Side chains at the interface between a minibinder and Rho

A tryptophan in a loop near the end of the chain, just after two lysines, was the most distinctive residue of the target site. The target was transcription termination factor Rho from Bacillales, possibly a single domain of it, and its partner was an 87-residue minibinder.

Target sequence: MNWEDVCQAFPEQWVLIEAVQAHTNEESERILDEIAPLKKFSNSPDAMRAYQKIHRNDPRRELYVLHTSRKEPNIIEKKWVGVRK

Starting binder: GNNDPEKSLEIQLEEDRDEKGKYYASIIHSGPGISGEWLFTEVKDPKILKLLKRLVEEGEDFDDLTPEEVKLFDDFMIEAEKEINNQ

This is the structural model for those sequences.
């Protein structure tokens, strides 16, 4: 599924999604090529809790919590050297 | 990077649908020897929100930030991680 497909399937919802395939373009935008929607929620605290549980078990999965009222995910990649270890 | 360990952040801002002006940040931190450290947290500090918008919406990089702004971001990450670990 792409983001448009997710928004049509889960209108006006908080969604926990996984980027199954993604790439960063020349403008540093993270493009989600293939999305697997994992869970839907009516509120952000429930989405936050679900996200934390999956992250704790497998922190390497590229997960996002987004509201499907967004037209675009608008995820930006930045290089960083000063972030806490 | 090949001179120093390279780290990257995938940053996304999400405005709360039901409470205008309330934002959440999704930040994925990765690099050599760091395994997918990741945060999803509310952005309560207007200084941090403005900083994140500069990075995400206005095309700025961390090199464009002052040392004070870098410290402000680093402190935000520390506090957010601390809050998540308390839940």
């Amino acid at each position: 599924m792409n983001w448009e497909d997710v928004c049509q399937a889960f209108p006006e919802q908080w969604v926990l999604i996984e980027a199954v395939q993604a790439h960063t373009n020349e403008e540093s935008e993270r493009i989600l090529d293939e999305i697997a929607p994992l869970k839907k929620f009516s509120n952000s605290p429930d989405a936050m809790r679900a996200y934390q549980k999956i992250h704790r078990n497998d922190p390497r999965r590229e997960l996002y919590v987004l509201h499907t009222s967004r037209k675009e995910p608008n995820i930006i990649e930045k290089k960083w050297v000063g972030v806490r270890k | 990077g090949n001179n120093d360990p390279e780290k990257s952040l995938e940053i996304q801002l999400e405005e709360d649908r039901d409470e205008k002006g309330k934002y959440y940040a999704s930040i994925i931190h990765s690099g050599p020897g760091i395994s997918g450290e990741w945060l999803f947290t509310e952005v309560k500090d207007p200084k941090i929100l403005k900083l994140l918008k500069r990075l995400v919406e206005e095309g700025e990089d961390f090199d464009d930030l002052t040392p004070e702004e870098v410290k402000l971001f680093d402190d935000f990450m520390i506090e957010a991680e601390k809050e998540i670990n308390n839940q």

All structures were computed, and each edit's effect was inferred from how a model rated the predicted interface, with nothing measured.

Candidate 1. With Ile78→Glu, in the binder's second helix, predicted binding stayed about the same. Neither version could be placed reliably on the target, so no contacts explained the result. The starting sequence remained the working design.

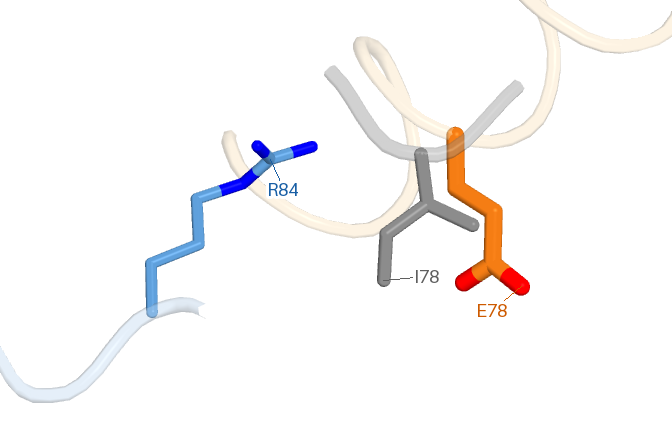
Binder Ile78→Glu is shown with target Arg84, with the old side chain gray, the new one orange and the target blue. Throughout, dashed lines are the polar contacts of just the one model drawn; a bond that most other predictions lack is treated as absent in the text.

Candidate 2. The edits were Trp38→Ala in the third strand and Asp74→Thr in the second helix; predicted affinity improved. A credible pose emerged, with the backbone of binder Ala38 hydrogen-bonded to target Tyr51, His55 and Pro59, while binder Thr74 grazed target Trp80 and Val83. Removing bulk or charge may have let the binder settle, but neither edit was isolated. Both entered the working design.

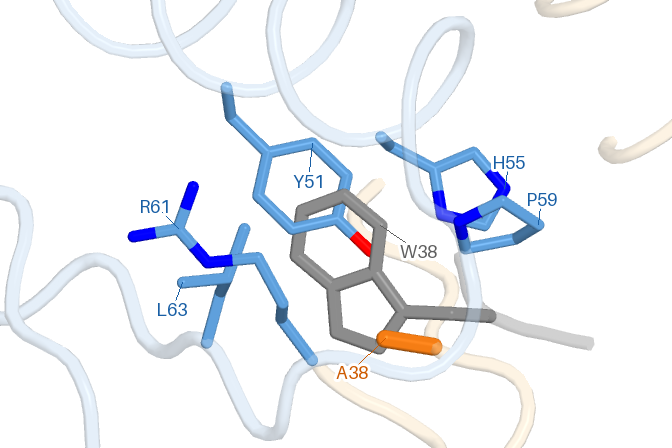
Binder Trp38→Ala is shown with target Tyr51, His55, Pro59, Arg61 and Leu63.

Candidate 3. Given Glu10→Ile in its first strand, the binder was expected to bind far better. The glutamate had rested against target Arg30 and Glu77, putting like charges close together. Isoleucine kept both contacts and added target Tyr64, probably relieving repulsion while supplying a nonpolar packing surface. Next door, binder Ile11 shifted its packing from target Lys78 to Ile76. The edit was kept.

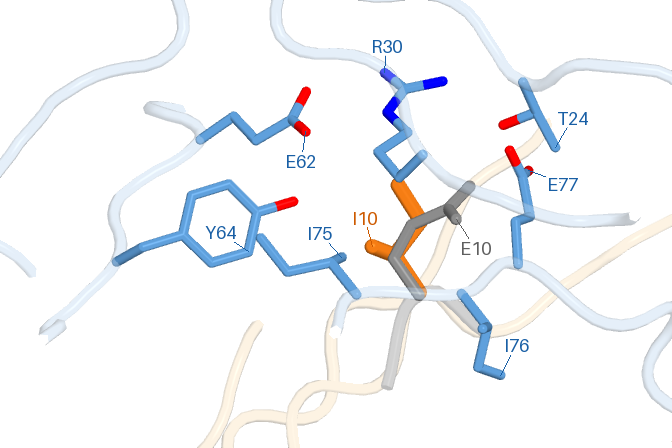
Binder Glu10→Ile is shown with target residues including Arg30, Tyr64 and Glu77.

Candidate 4. For Leu9→Ile, also in the first strand, predicted binding deteriorated. Both isomers paired backbones with target Lys78 and lay against target Trp80, but binder Ile11 lost its packing with target Ile76. A differently shaped side chain may have nudged the strand. Leucine stayed.

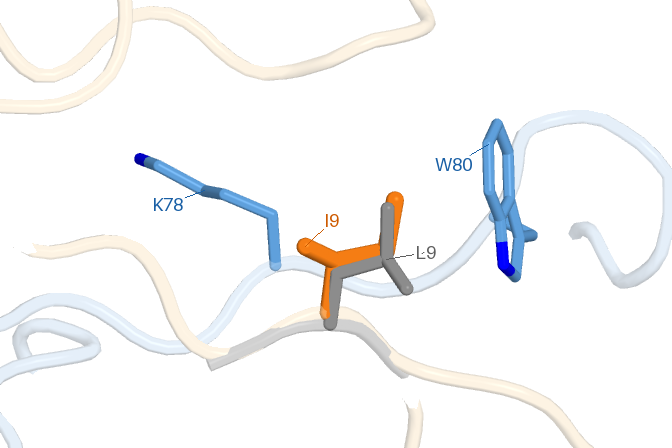
Binder Leu9→Ile is shown with target Lys78 and Trp80.

Candidate 5. Leu9→Ile came paired with Ala38→Phe; computed affinity worsened. Binder position 9 kept its partners, and the backbone at 38 added a hydrogen bond to target Tyr51, but binder Ile11, Gln12 and Arg17 lost contacts. Since Leu9→Ile had been unfavorable alone, the phenylalanine's share was unclear. Neither edit was kept.

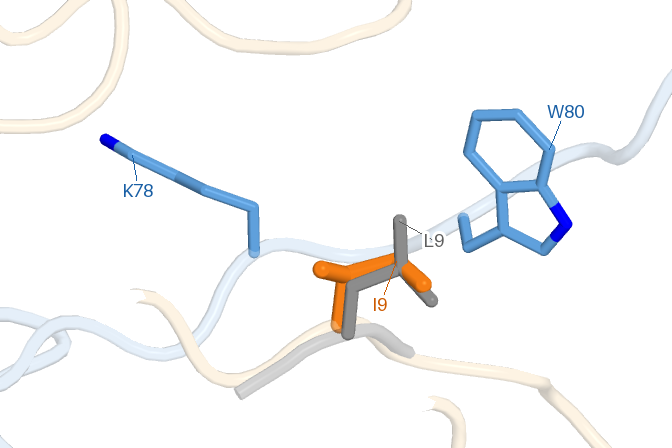
Binder Leu9→Ile, from the paired edits, is shown with target Lys78 and Trp80.

Candidate 6. With Asp4→Tyr in the opening loop and Glu14→Gln in the first strand, the binder was predicted to bind better. Binder Asp4 had lacked a stable partner, whereas tyrosine hydrogen-bonded to target Ser28 and leaned on target Glu77. Binder Gln14 gave up a salt bridge with target Arg70 but lay against target Trp14, Leu66 and Arg70, and gained hydrogen bonds to the target backbone at Val65 and His67. An amide can donate as well as accept hydrogen bonds, which plausibly suited that backbone. Both edits were carried forward, their contributions unseparated.

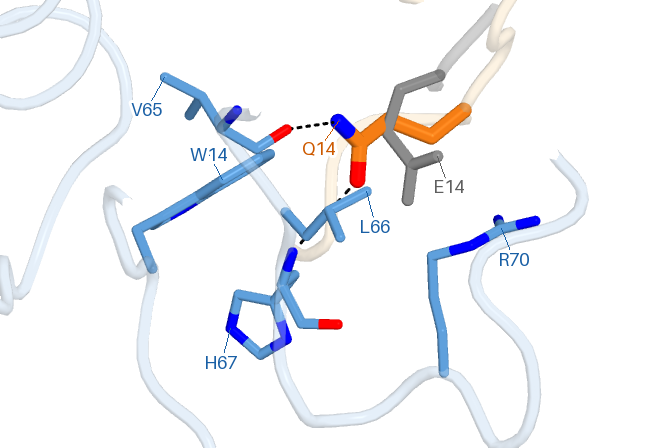
Binder Glu14→Gln is shown with target Trp14, Val65, Leu66, His67 and Arg70.

Candidate 7. For Phe73→Tyr in the second helix, modelled binding weakened. Phenylalanine had packed against target Trp80, while tyrosine held no lasting contact, and binder Glu6 lost its salt bridge to target Lys79. The added hydroxyl was perhaps hard to accommodate among nonpolar neighbors. The working design stood.

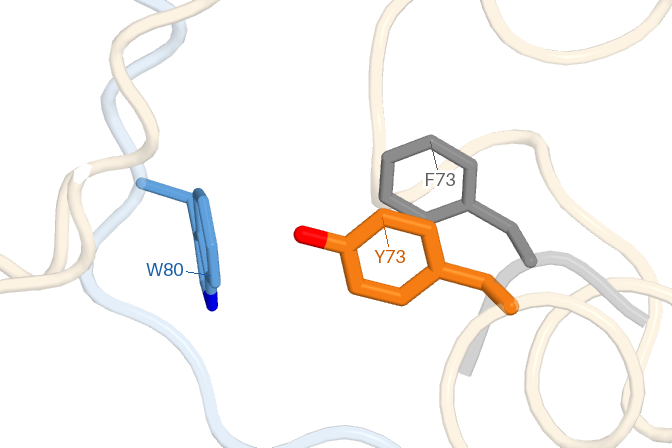
Binder Phe73→Tyr is shown with target Trp80.

Candidate 8. The edit was Glu15→Gln in the first strand; predicted affinity fell. Either residue only brushed target Arg70, so local contacts did not explain the decline. Farther away, binder Ile34 lost its packing with target Arg60 and Glu62. Glutamate was retained.

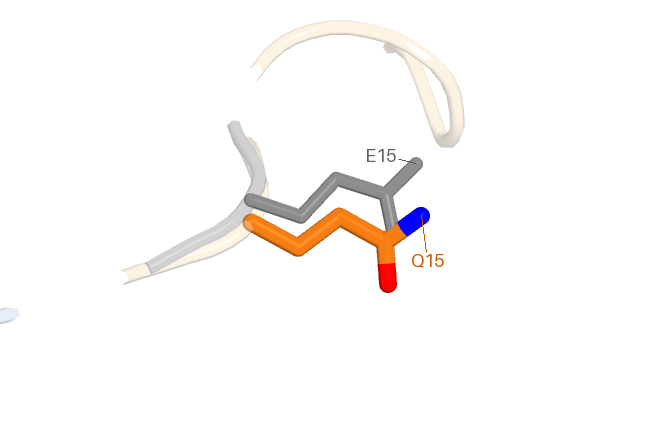
Binder Glu15→Gln is shown, with no target residue near enough to draw.

Candidate 9. Given Leu9→Met, the binder was expected to bind far worse. Methionine preserved the contacts with target Lys78 and Trp80, yet binder Asn3, Tyr4 and Ile11 lost contacts with target Thr24, Glu77 and Ile76, respectively. The longer, more flexible side chain may have seated this whole stretch less well than leucine. The edit was dropped.

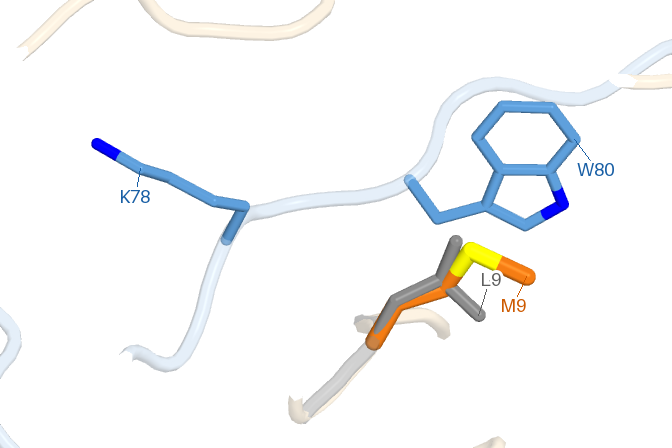
Binder Leu9→Met is shown with target Lys78 and Trp80.

Candidate 10. For Tyr4→Phe with Ile84→Ala, near the end of the second helix, predicted binding persisted about unchanged. Binder Phe4 gave up the tyrosine's contacts with target Ser28 and Glu77. Binder Ala84 only skimmed target Gln52 and Arg56, where isoleucine had packed against Gln52. These lost contacts therefore seemed to matter little. The working design stayed as it was.

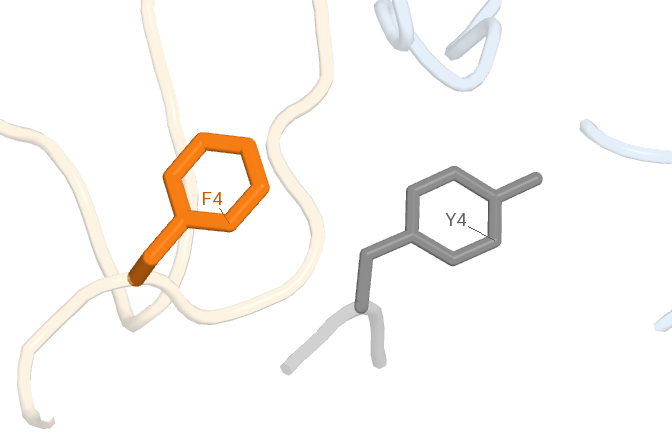
Binder Tyr4→Phe is shown with the old binder laid onto the new pose and no target residue near enough to draw.

Candidate 11. The edits were Tyr24→Phe in the second strand and Leu39→Glu in the third; computed affinity worsened. Binder position 24 still packed against target Ser44 and Met48, but lost its hydrogen bond to that serine and its contact with target Trp14. Binder position 39 hardly reached target Tyr51 in either form. The missing hydroxyl was a plausible cause, though the new charge could also have contributed. Both edits were discarded.

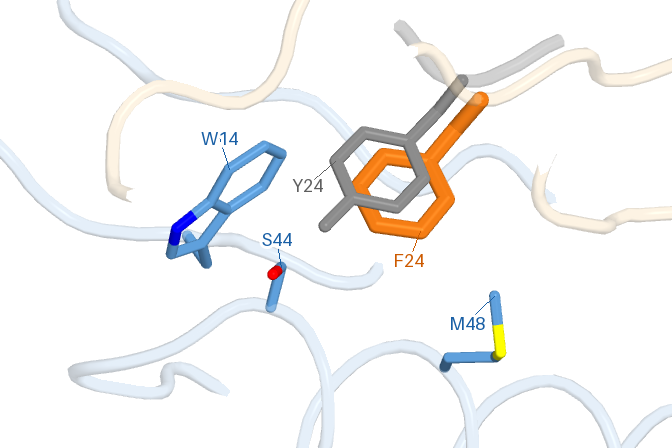
Binder Tyr24→Phe is shown with target Trp14, Ser44 and Met48.

Candidate 12. With Phe62→Tyr in the loop between its helices, the binder was predicted to bind far worse. Phenylalanine had lain against target Lys78 and Trp80; tyrosine kept only Trp80, and the binder's opening loop lost contacts too. As at binder position 73, a hydroxyl seemed to fit poorly near this tryptophan. Phenylalanine stayed.

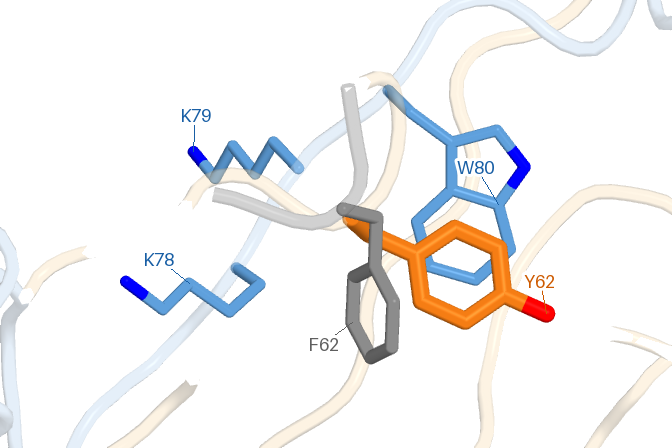
Binder Phe62→Tyr is shown with target Lys78, Lys79 and Trp80.

Candidate 13. For Leu39→Tyr with Phe40→Tyr, both in the third strand, modelled binding deteriorated. Binder position 39 remained peripheral. Binder Tyr40 still sat against target Met48, Tyr51 and Val65, but the backbone hydrogen bond to target Gln52 disappeared. That largely nonpolar patch may have disfavored a hydroxyl, although the pairing left the cause open. Neither edit was adopted.

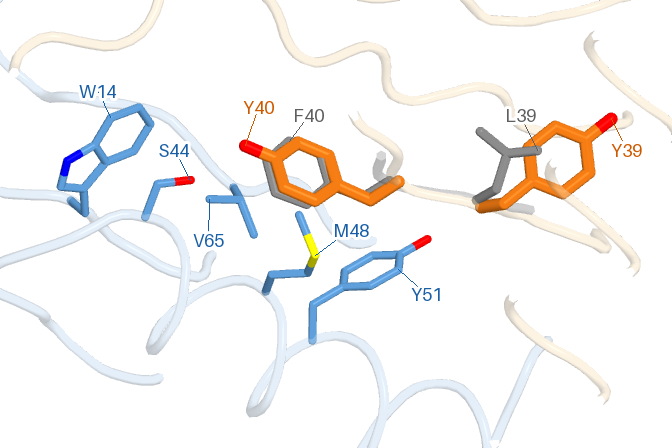
Binder Phe40→Tyr and Leu39→Tyr are shown with target Trp14, Ser44, Met48, Tyr51 and Val65.

Candidate 14. Gln14→Glu came with Ala38→Ile; predicted affinity dropped sharply. Binder Glu14 regained the salt bridge with target Arg70 but lost the bonds to the target backbone and the packing with target Trp14 and Leu66. Binder Ile38 lacked even alanine's faint contact with target Tyr51 and His55. This fitted a preference for the amide, though added bulk at 38 could also have hurt. The working design was unchanged.

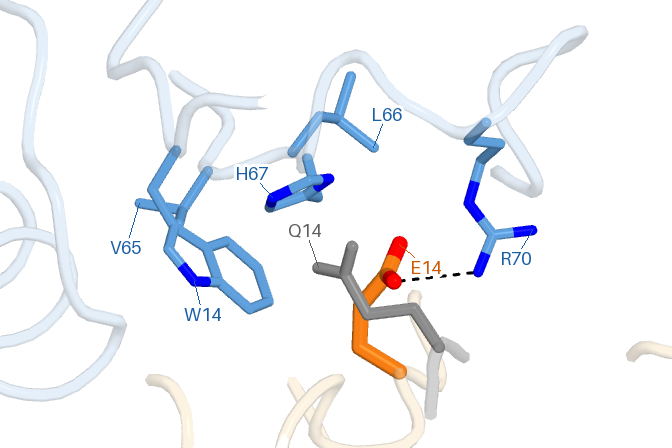
Binder Gln14→Glu is shown with target Trp14, Val65, Leu66, His67 and Arg70.

Candidate 15. Given Leu9→Val, the binder was expected to bind worse. The shorter side chain no longer reached target Trp80, although backbone pairing with target Lys78 survived. As with isoleucine and methionine, binder Ile11 lost its packing with target Ile76, suggesting that leucine's particular shape positioned the strand. Leucine was retained.

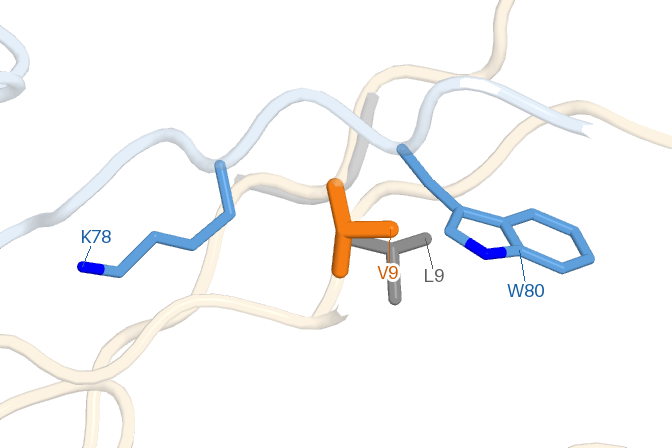
Binder Leu9→Val is shown with target Lys78 and Trp80.

Candidate 16. For Ala38→Val with Thr74→Asp, computed binding deteriorated greatly. Binder Val38 gained packing with target Tyr51 and a backbone hydrogen bond to target His55. Binder Asp74 pressed against target Val83, where threonine had merely grazed target Trp80. A charge beside nonpolar groups may have been costly, or valine may have shifted the pose, as binder Asn3, Glu6 and Ile11 all lost contacts. Neither edit was kept.

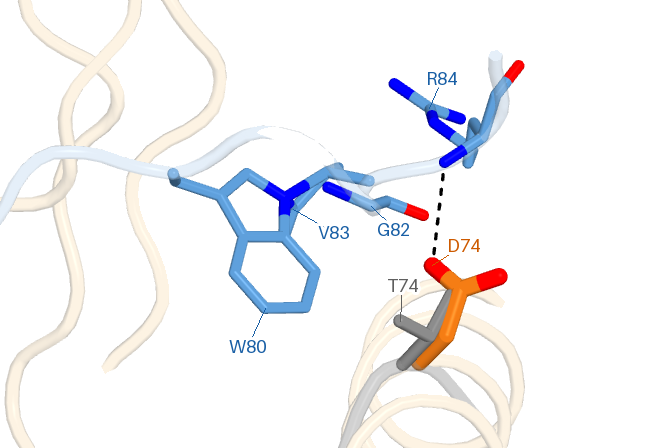
Binder Thr74→Asp is shown with target Trp80, Gly82, Val83 and Arg84.

Candidate 17. The edit was Asn3→Glu in the opening loop; predicted affinity worsened. Asparagine had rested on target Thr24 and hydrogen-bonded to its backbone, whereas glutamate found no stable partner. A short, neutral amide probably suited that spot better than a longer, charged group. Asparagine stayed.

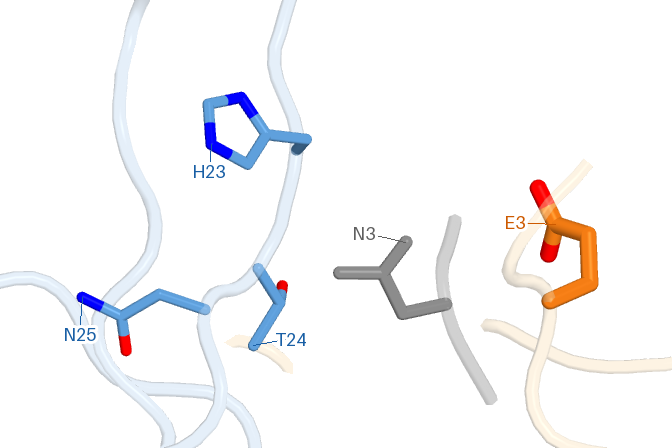
Binder Asn3→Glu is shown with target His23, Thr24 and Asn25.

The best design overall was candidate 6, which carried Asp4→Tyr, Glu10→Ile, Glu14→Gln, Trp38→Ala and Asp74→Thr. Its interface was modelled with confidence, and its predicted binding was far better than that of the start.

Final binder: GNNYPEKSLIIQLQEDRDEKGKYYASIIHSGPGISGEALFTEVKDPKILKLLKRLVEEGEDFDDLTPEEVKLFTDFMIEAEKEINNQ

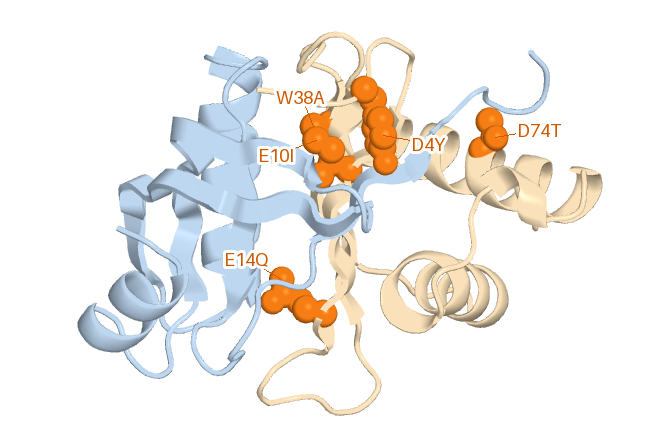
The final complex is shown with the target pale blue, the binder pale orange and the side chains that differ from the start as orange spheres.

The predictions favored a binder whose first strand and preceding loop paired with the target backbone at Ile76, Lys78 and Trp80. Along that binder strand, they preferred leucine at 9 over isoleucine, methionine or valine, and nonpolar isoleucine at 10 over an acid facing target Glu77. Glutamine at binder position 14, bonding to the target backbone, also appeared favorable, though it was only examined in paired edits.

Around target Trp80, the models favored a nonpolar cluster of binder Leu9, Phe62, Val70, Phe73 and Met77, and disfavored tyrosine at 62 or 73. Binder Tyr24 and Phe40 covered a second patch around target Met48, and binder Asn3 was preferred to glutamate beside target Thor24. Binder positions 4 and 84 seemed more tolerant. On the weaker evidence of paired edits, the predictions also favored keeping the binder's hydroxyl at 24 while avoiding one at 40, bulk at 38 and an acid at 74.